Substitutions in an antibody Fv modelled against UPF0235 protein UR66_C0005G0007

Target, the bacterial UPF0235 protein UR66_C0005G0007: MRIYARVIARSSRNEIKKMGEGDYKIKVTAPPVDGEANEMLIKILAKYFGVAKNAVNIVGGKSAKIKMIDILK

Starting Fv (heavy chain H: and light chain L:, each numbered sequentially): VH: EVQLVQSGAEVKKPGSSVKVSCKASGYTFTSYDIHWVRQAPGQGLEWIGEIDPYDGKTKYNQKFKDRATLTVDKSTSTAYMELSSLRSEDTAVYYCAREDTDEIIIFLDVWGQGTLVTVSS VL: DIQMTQSPSSVSASVGDRVTITCKASQSIRNFLAWYQQKPGKSPKLLIYKVNTLQSGVPSRFSDSGSGTDFTLTISSLQPEDFATYFCQQGLEDPLTFGGGTKVEIK

Predicted complex (target, then binder):
Amino acid sequence: MRIYARVIARSSRNEIKKMGEGDYKIKVTAPPVDGEANEMLIKILAKYFGVAKNAVNIVGGKSAKIKMIDILK
Amino acid sequence: EVQLVQSGAEVKKPGSSVKVSCKASGYTFTSYDIHWVRQAPGQGLEWIGEIDPYDGKTKYNQKFKDRATLTVDKSTSTAYMELSSLRSEDTAVYYCAREDTDEIIIFLDVWGQGTLVTVSS
Amino acid sequence: DIQMTQSPSSVSASVGDRVTITCKASQSIRNFLAWYQQKPGKSPKLLIYKVNTLQSGVPSRFSDSGSGTDFTLTISSLQPEDFATYFCQQGLEDPLTFGGGTKVEIK
């Protein structure tokens, strides 16, 4: 399935909020440095959807505020 | 009341630089990205770039990347846009605008009043 | 970059008319669209975002529809204060891009 996530870095805690069908706002504690926020995002989503990390793939917007993510369930 | 108040109109010569200010009030300045958008006379809207006031991180439209510089001064809650090597086609109204953060979509919920920059010899 | 194509470039209409403005994206933006109103000499003002979410204080005669690439803004009963230029904007990715604008003139 494909979701869209707006990612907010440097948050006090990790948090995931469903904003609508396939739409998520995700806070990560990692700084917005290159791959760190993306790695934390993958961990959060894998846990949230109950899948392995390699089932979570950022397929668009890797350096953007809104990321397009495929999740294999 | 959330407000963005910009500096006054400027007349510049080709090859010079302009620096436009945008003072924010009524909200936490470092929590919302500031965008810069311009509008040539009788034309549409063109995105110049954005800045995160928390850490000064910028993104630029490729068209402006070599000439535009976005900065912030957190102590005065003020954003700045500097455009160098001015040409006559840079004549436009320059707007600052605040990005909403409560929604997933990127949109600009509050706009400054605009600053007319006229480039003429 | 996602290009936004807006039509018509202008429209003349009478008070009470239904006015429809179209906006097309060069690739799917789902419902990540915003509409702005700009009156002469003023900055743009946000009207609608994320399809059919009206900004506070916007009259209910304004609505929009669409998904993917094709979107419309509708003014159900045009009022004199609706004389303005209207812009769509895709809110999915940088660079933010705007439609070319539609000038609505009251006949």

Nothing was measured at the bench, and all structures and effects on binding are a model's predictions.

Trial 1. L:N52G left the modelled interface essentially unchanged from the starting design. L:Asn52 lay in CDR-L2 without any steady contact with the target, and glycine made none either. Removing the amide side chain therefore appeared to cost nothing at the interface, and the added backbone freedom brought no evident benefit. The starting design remained the running best.

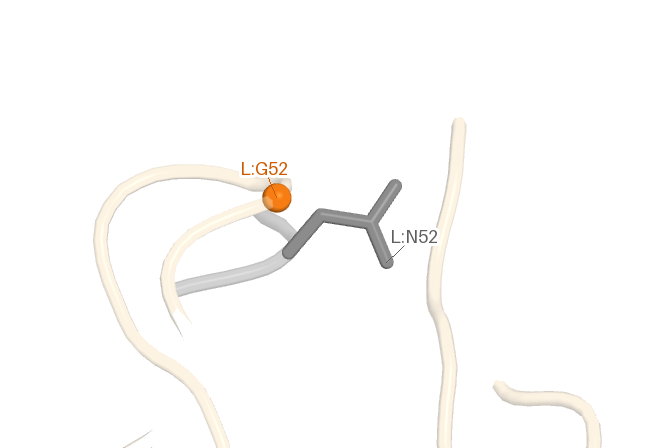
Close-up of L:N52G, with no target residue near enough to be drawn; close-ups show the old side chain in gray, the new one in orange and target residues in blue. Each close-up shows one of several predicted models, with close polar atoms joined by dashes; the description keeps to bonds found in a majority of the models.

Trial 2. H:D33F was predicted to make little difference to binding. In CDR-H1, H:Asp33 had formed a salt bridge with target Lys65, whereas phenylalanine packed against that lysine. Elsewhere, the backbone hydrogen bond from H:Asp100 to target Arg6 disappeared. Lysine offers a hydrocarbon stem as well as a charged tip, so contact with an aromatic ring may have made up for the lost polar interactions. The substitution was not kept.

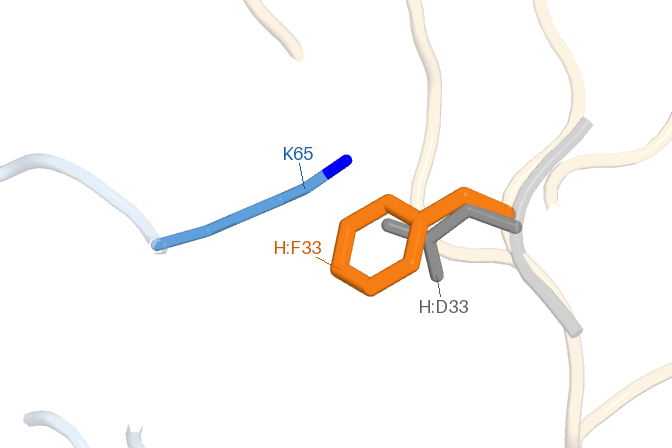
H:D33F shown with target Lys65.

Trial 3. With H:I106L, the modelled interface improved. H:Ile106 in CDR-H3 had rested against target Lys65 and Ile66, and leucine kept those contacts while also reaching target Arg6. The two side chains are equal in size and similarly hydrophobic, but leucine branches one carbon farther from the backbone. The gain therefore probably came from shape, with leucine fitting better among Ile66 and the nonpolar stems of the basic residues. This design became the running best.

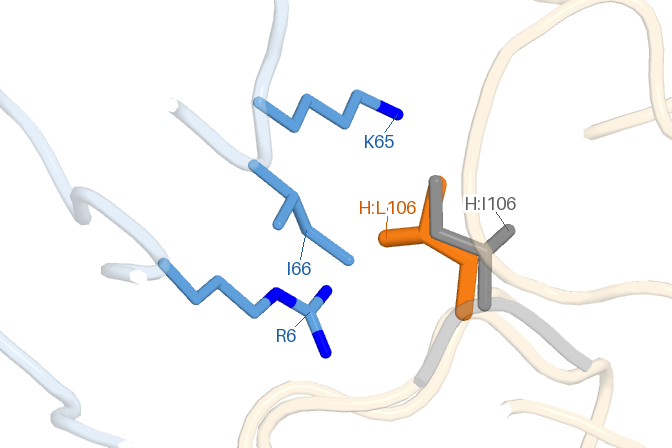
H:I106L shown with target Arg6, Lys65 and Ile66.

Trial 4. H:E99Y was predicted to impair binding severely. H:Glu99 in CDR-H3 had formed salt bridges with target Arg6 and Lys65 and had also packed against the lysine. With tyrosine there, the model could not place the Fv on the target reliably, so no new contacts could be read. A carboxylate suits a site shared by positive side chains, and a bulky neutral ring plausibly both removed the charge pairing and crowded the site. The trial did not separate these effects, and the running best kept H:Glu99.

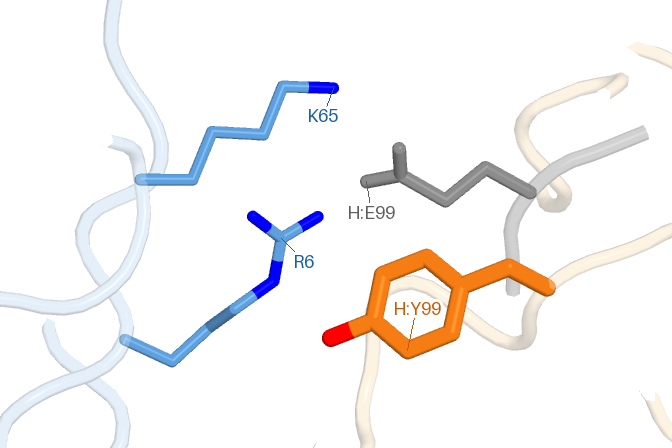
H:E99Y alongside target Arg6 and Lys65.

Trial 5. After H:T101I, the modelled interface was about as good as before. H:Thr101 in CDR-H3 hydrogen-bonded to target Lys25 through its backbone, and isoleucine did the same. A main-chain bond does not require the threonine hydroxyl, which probably explained why a nonpolar residue with the same beta-branching was tolerated. The running best stayed as it was.

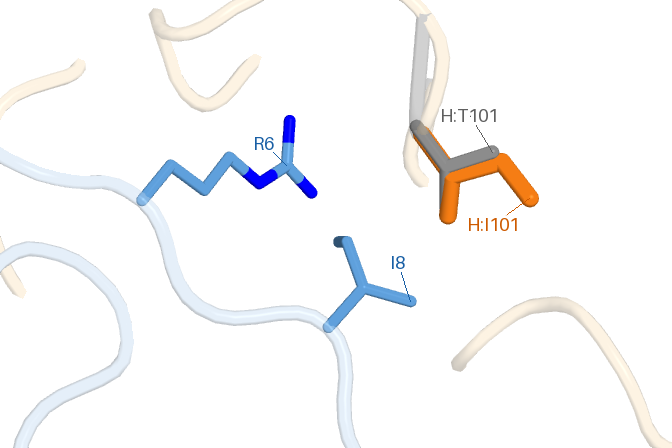
H:T101I with target Arg6 and Ile8 drawn nearby.

Trial 6. H:D102Q had no appreciable effect on predicted binding. In the running best, H:Asp102, the next residue along CDR-H3, also made a backbone hydrogen bond to target Lys25. Glutamine preserved that bond while lengthening the side chain and dropping its negative charge, which suggested that the charge was dispensable here. The substitution was not carried forward.

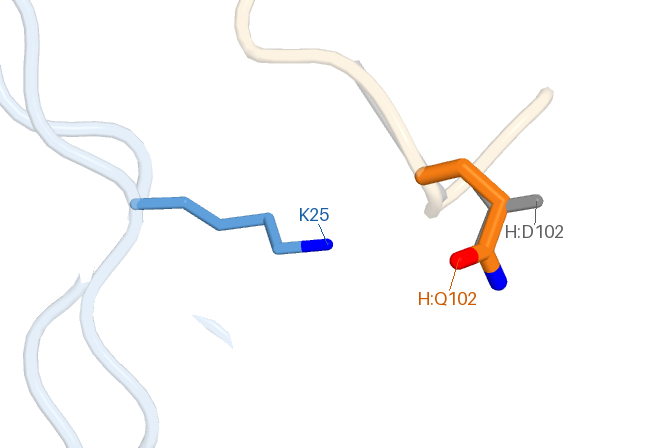
H:D102Q shown with target Lys25.

Trial 7. The modelled interface held level with H:D102E. Glutamate retained the backbone hydrogen bond that aspartate had made to target Lys25 and, being one methylene longer, added a salt bridge to the same lysine. An ion pair has to repay the cost of displacing water and ordering flexible side chains, and this one may only have broken even. Together with the glutamine result, this suggested that charge pairing at this position was worth little. H:Asp102 was retained.

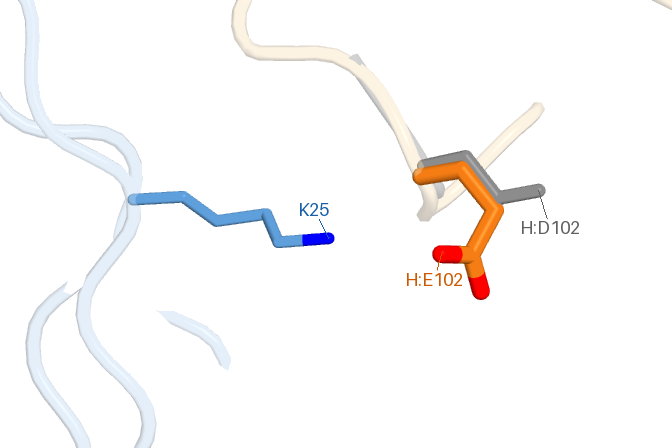
H:D102E beside target Lys25.

Trial 8. With H:I104W, the modelled interface deteriorated sharply. H:Ile104 in CDR-H3 had been seated against target Tyr4, Arg6 and Asp23, all on the target's strands. The tryptophan variant gave no trustworthy bound arrangement. A likely reading was that the large, rigid indole could not fit where isoleucine had. It may also have disturbed the flanking H:Glu103 and H:Ile105, whose backbones hydrogen-bonded to target Arg6 in the starting design. The substitution was discarded.

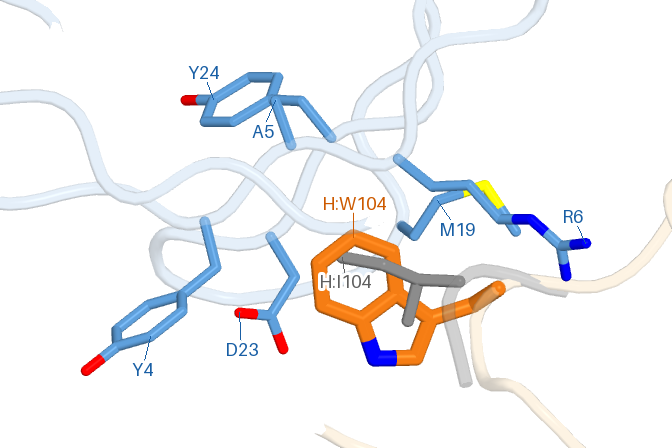
H:I104W among target Tyr4, Ala5, Arg6, Met19, Asp23 and Tyr24.

Trial 9. L:Q55A was predicted to leave binding much the same. Neither L:Gln55 in CDR-L2 nor the alanine that replaced it touched the target consistently. As in trial 1, shortening a polar side chain that had no partner on the target seemed to matter little. The running best was unchanged.

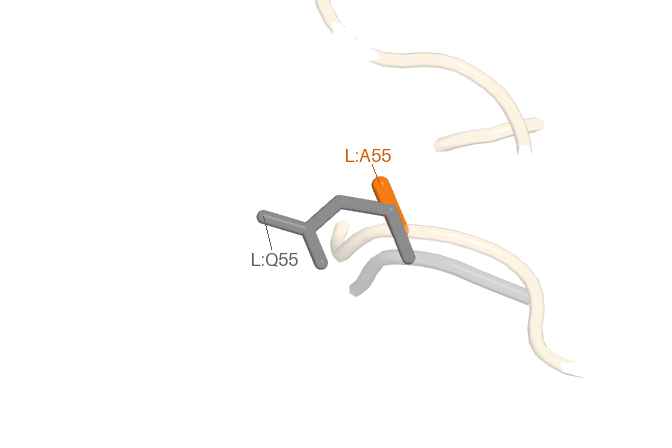
Close-up of L:Q55A, with no target residue close enough to be drawn.

Trial 10. L:F32L was predicted to impair binding. In the running best, L:Phe32 in CDR-L1 packed against target Ile66, which leucine only grazed. L:Leu92 also lost its packing on target Tyr4, and H:Asp102 exchanged its backbone hydrogen bond to target Lys25 for a salt bridge. Hydrophobic character alone was apparently insufficient at this position. The reach and flat face of the phenyl ring probably filled the space next to Ile66 and helped to seat the neighbouring light-chain residues. L:Phe32 was kept.

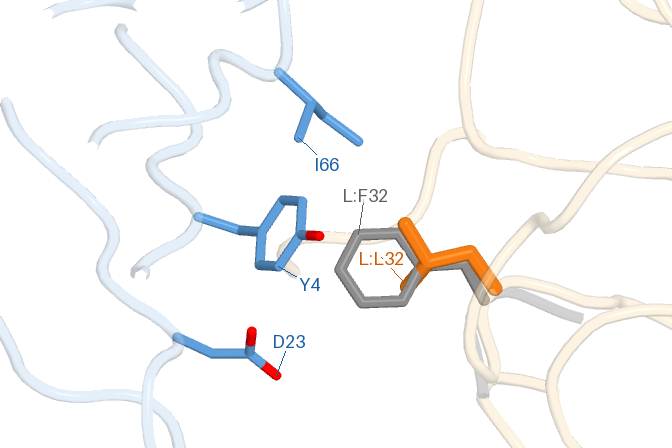
L:F32L shown with target Tyr4, Asp23 and Ile66.

Trial 11. The modelled interface deteriorated greatly with H:D102W. Tryptophan still made the backbone hydrogen bond to target Lys25 that aspartate had made, so the contacts did not explain the result. Loss of charge was an unlikely cause, since neutral glutamine had been tolerated. The bulk or hydrophobicity of the indole may instead have been unfavorable for this part of CDR-H3. The running best again kept H:Asp102.

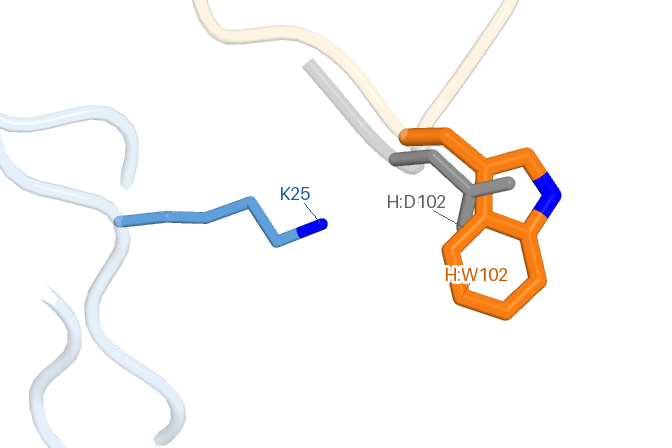
H:D102W with target Lys25.

Trial 12. L:R30K left predicted binding about where it was. L:Arg30 in CDR-L1 had lain against target Tyr4 and formed a salt bridge with target Asp23. Lysine reproduced both interactions and added a hydrogen bond to the backbone of target Glu21, without a net benefit. Either basic residue seemed able to supply a long stem for the tyrosine ring and a positive end for the aspartate. The substitution was not adopted.

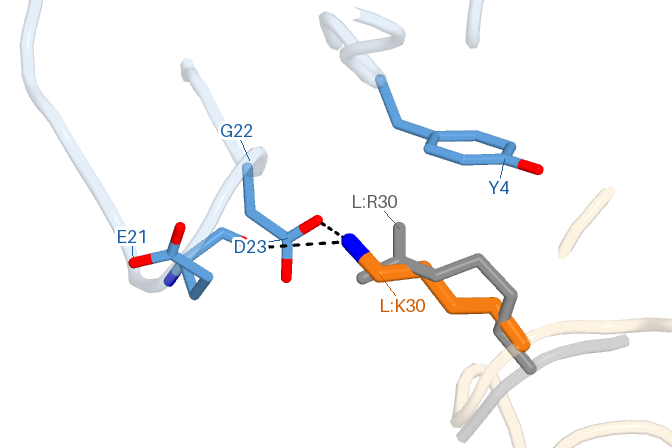
L:R30K alongside target Tyr4, Glu21, Gly22 and Asp23.

Trial 13. H:I104Y was predicted to impair binding by a large margin. Where isoleucine had packed against target Tyr4, Arg6 and Asp23, tyrosine left the model unable to settle on a dependable complex. Tyrosine is smaller than tryptophan and carries a hydroxyl, yet it fared similarly. The two trials together pointed to a tight site suited to a compact aliphatic side chain, although no smaller residue was tried. H:Ile104 stayed in the running best.

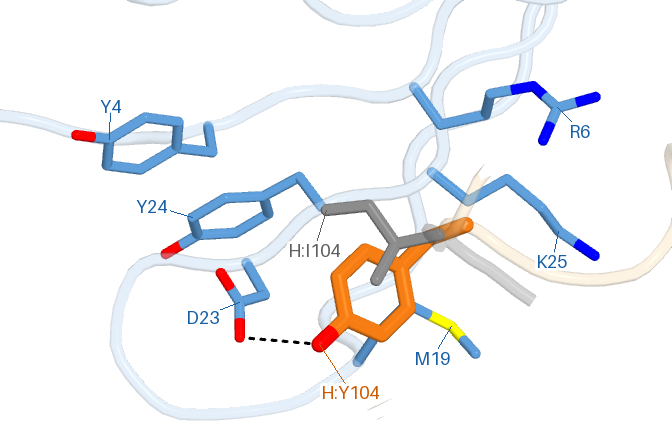
H:I104Y among target Tyr4, Arg6, Met19, Asp23, Tyr24 and Lys25.

Trial 14. With L:P95Y, the modelled interface improved greatly. Neither L:Pro95 in CDR-L3 nor the new tyrosine held a steady contact with the target, and the changes appeared at other residues. L:Asp94 gained packing against target Ala64 and a hydrogen bond to the backbone of target Lys65, and L:Leu92 gained packing against target Ile66. H:Ile104 meanwhile stopped packing on target Arg6. Proline restricts the backbone, so replacing it plausibly let CDR-L3 settle closer to this stretch of the target. With only tyrosine tried, the removal of proline could not be distinguished from the addition of an aromatic ring. The design, which also carried H:I106L, became the running best.

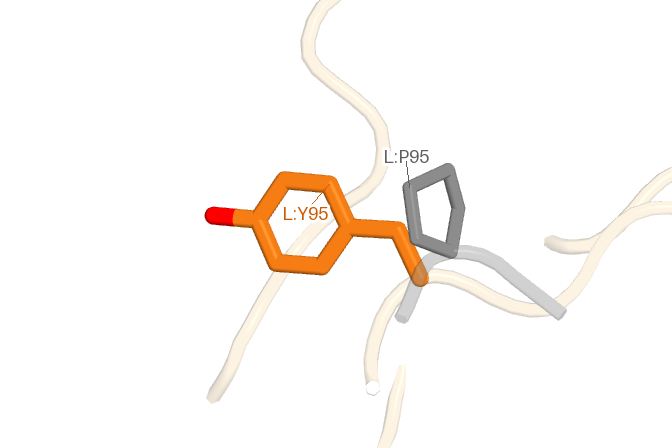
Close-up of L:P95Y, with no target residue near enough to be drawn.

Trial 15. H:T101L made no real difference to the modelled interface. Leucine kept the backbone hydrogen bond from this CDR-H3 position to target Lys25, as isoleucine had in trial 5. Since leucine lacks both the hydroxyl and the beta-branch of threonine, neither feature appeared necessary for a contact made by the main chain. The substitution was not kept.

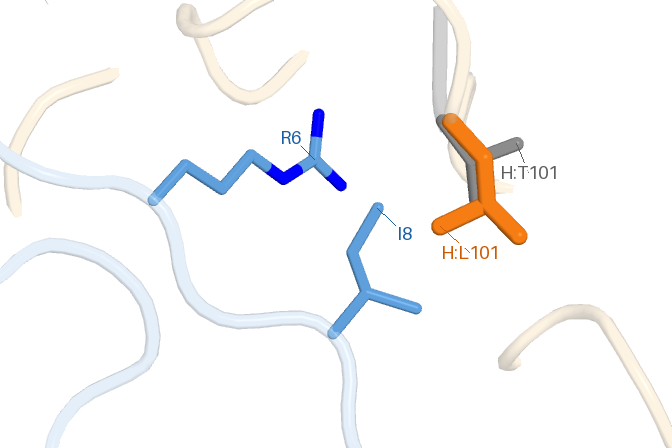
H:T101L shown with target Arg6 and Ile8.

The best design overall carried H:I106L/L:P95Y and was predicted to bind far better than the starting Fv, with an interface that was modelled confidently.

Final Fv: VH: EVQLVQSGAEVKKPGSSVKVSCKASGYTFTSYDIHWVRQAPGQGLEWIGEIDPYDGKTKYNQKFKDRATLTVDKSTSTAYMELSSLRSEDTAVYYCAREDTDEIILFLDVWGQGTLVTVSS VL: DIQMTQSPSSVSASVGDRVTITCKASQSIRNFLAWYQQKPGKSPKLLIYKVNTLQSGVPSRFSDSGSGTDFTLTISSLQPEDFATYFCQQGLEDYLTFGGGTKVEIK

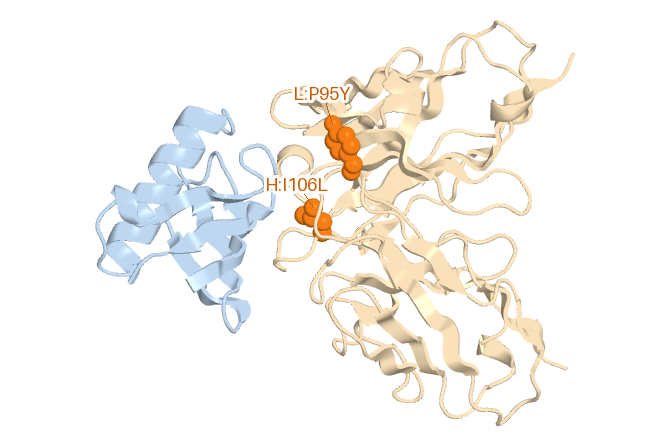
The whole final complex, with the target in pale blue, the binder in pale orange and the side chains that differ from the start, H:Leu106 and L:Tyr95, as orange spheres.

The predictions favored a binder that met the target's basic residues with acidic side chains. In the final model, H:Glu99 paired with target Arg6 and Lys65, and tyrosine in its place had been very costly. H:Asp33 and H:Glu50 also paired with Lys65, although phenylalanine could stand in for H:Asp33. H:Asp52, H:Tyr54 and H:Asp55 engaged target Arg10, but their importance went untested. Target Asp23 was met by positive charge from L:Lys50 and L:Arg30, and lysine served about equally well at the latter position.

Around target Tyr4 and Ile66, the predictions favored hydrophobic side chains of particular shapes: a compact aliphatic one at H:104, leucine over isoleucine at H:106, and phenylalanine over leucine at L:32. They also favored tyrosine over proline at L:95, apparently because it helped L:Leu92 and L:Asp94 to lie against the target from Ala64 to Ile66.

Much of CDR-H3 held target Arg6 and Lys25 through its backbone, and no side chain tried at H:101 or H:102 brought a predicted gain, even with an added salt bridge. Trimming CDR-L2 residues that lacked target contacts was likewise neutral. The changes to avoid, according to the model, were large aromatic residues at H:99 and H:104, tryptophan at H:102, and leucine in place of the ring at L:32.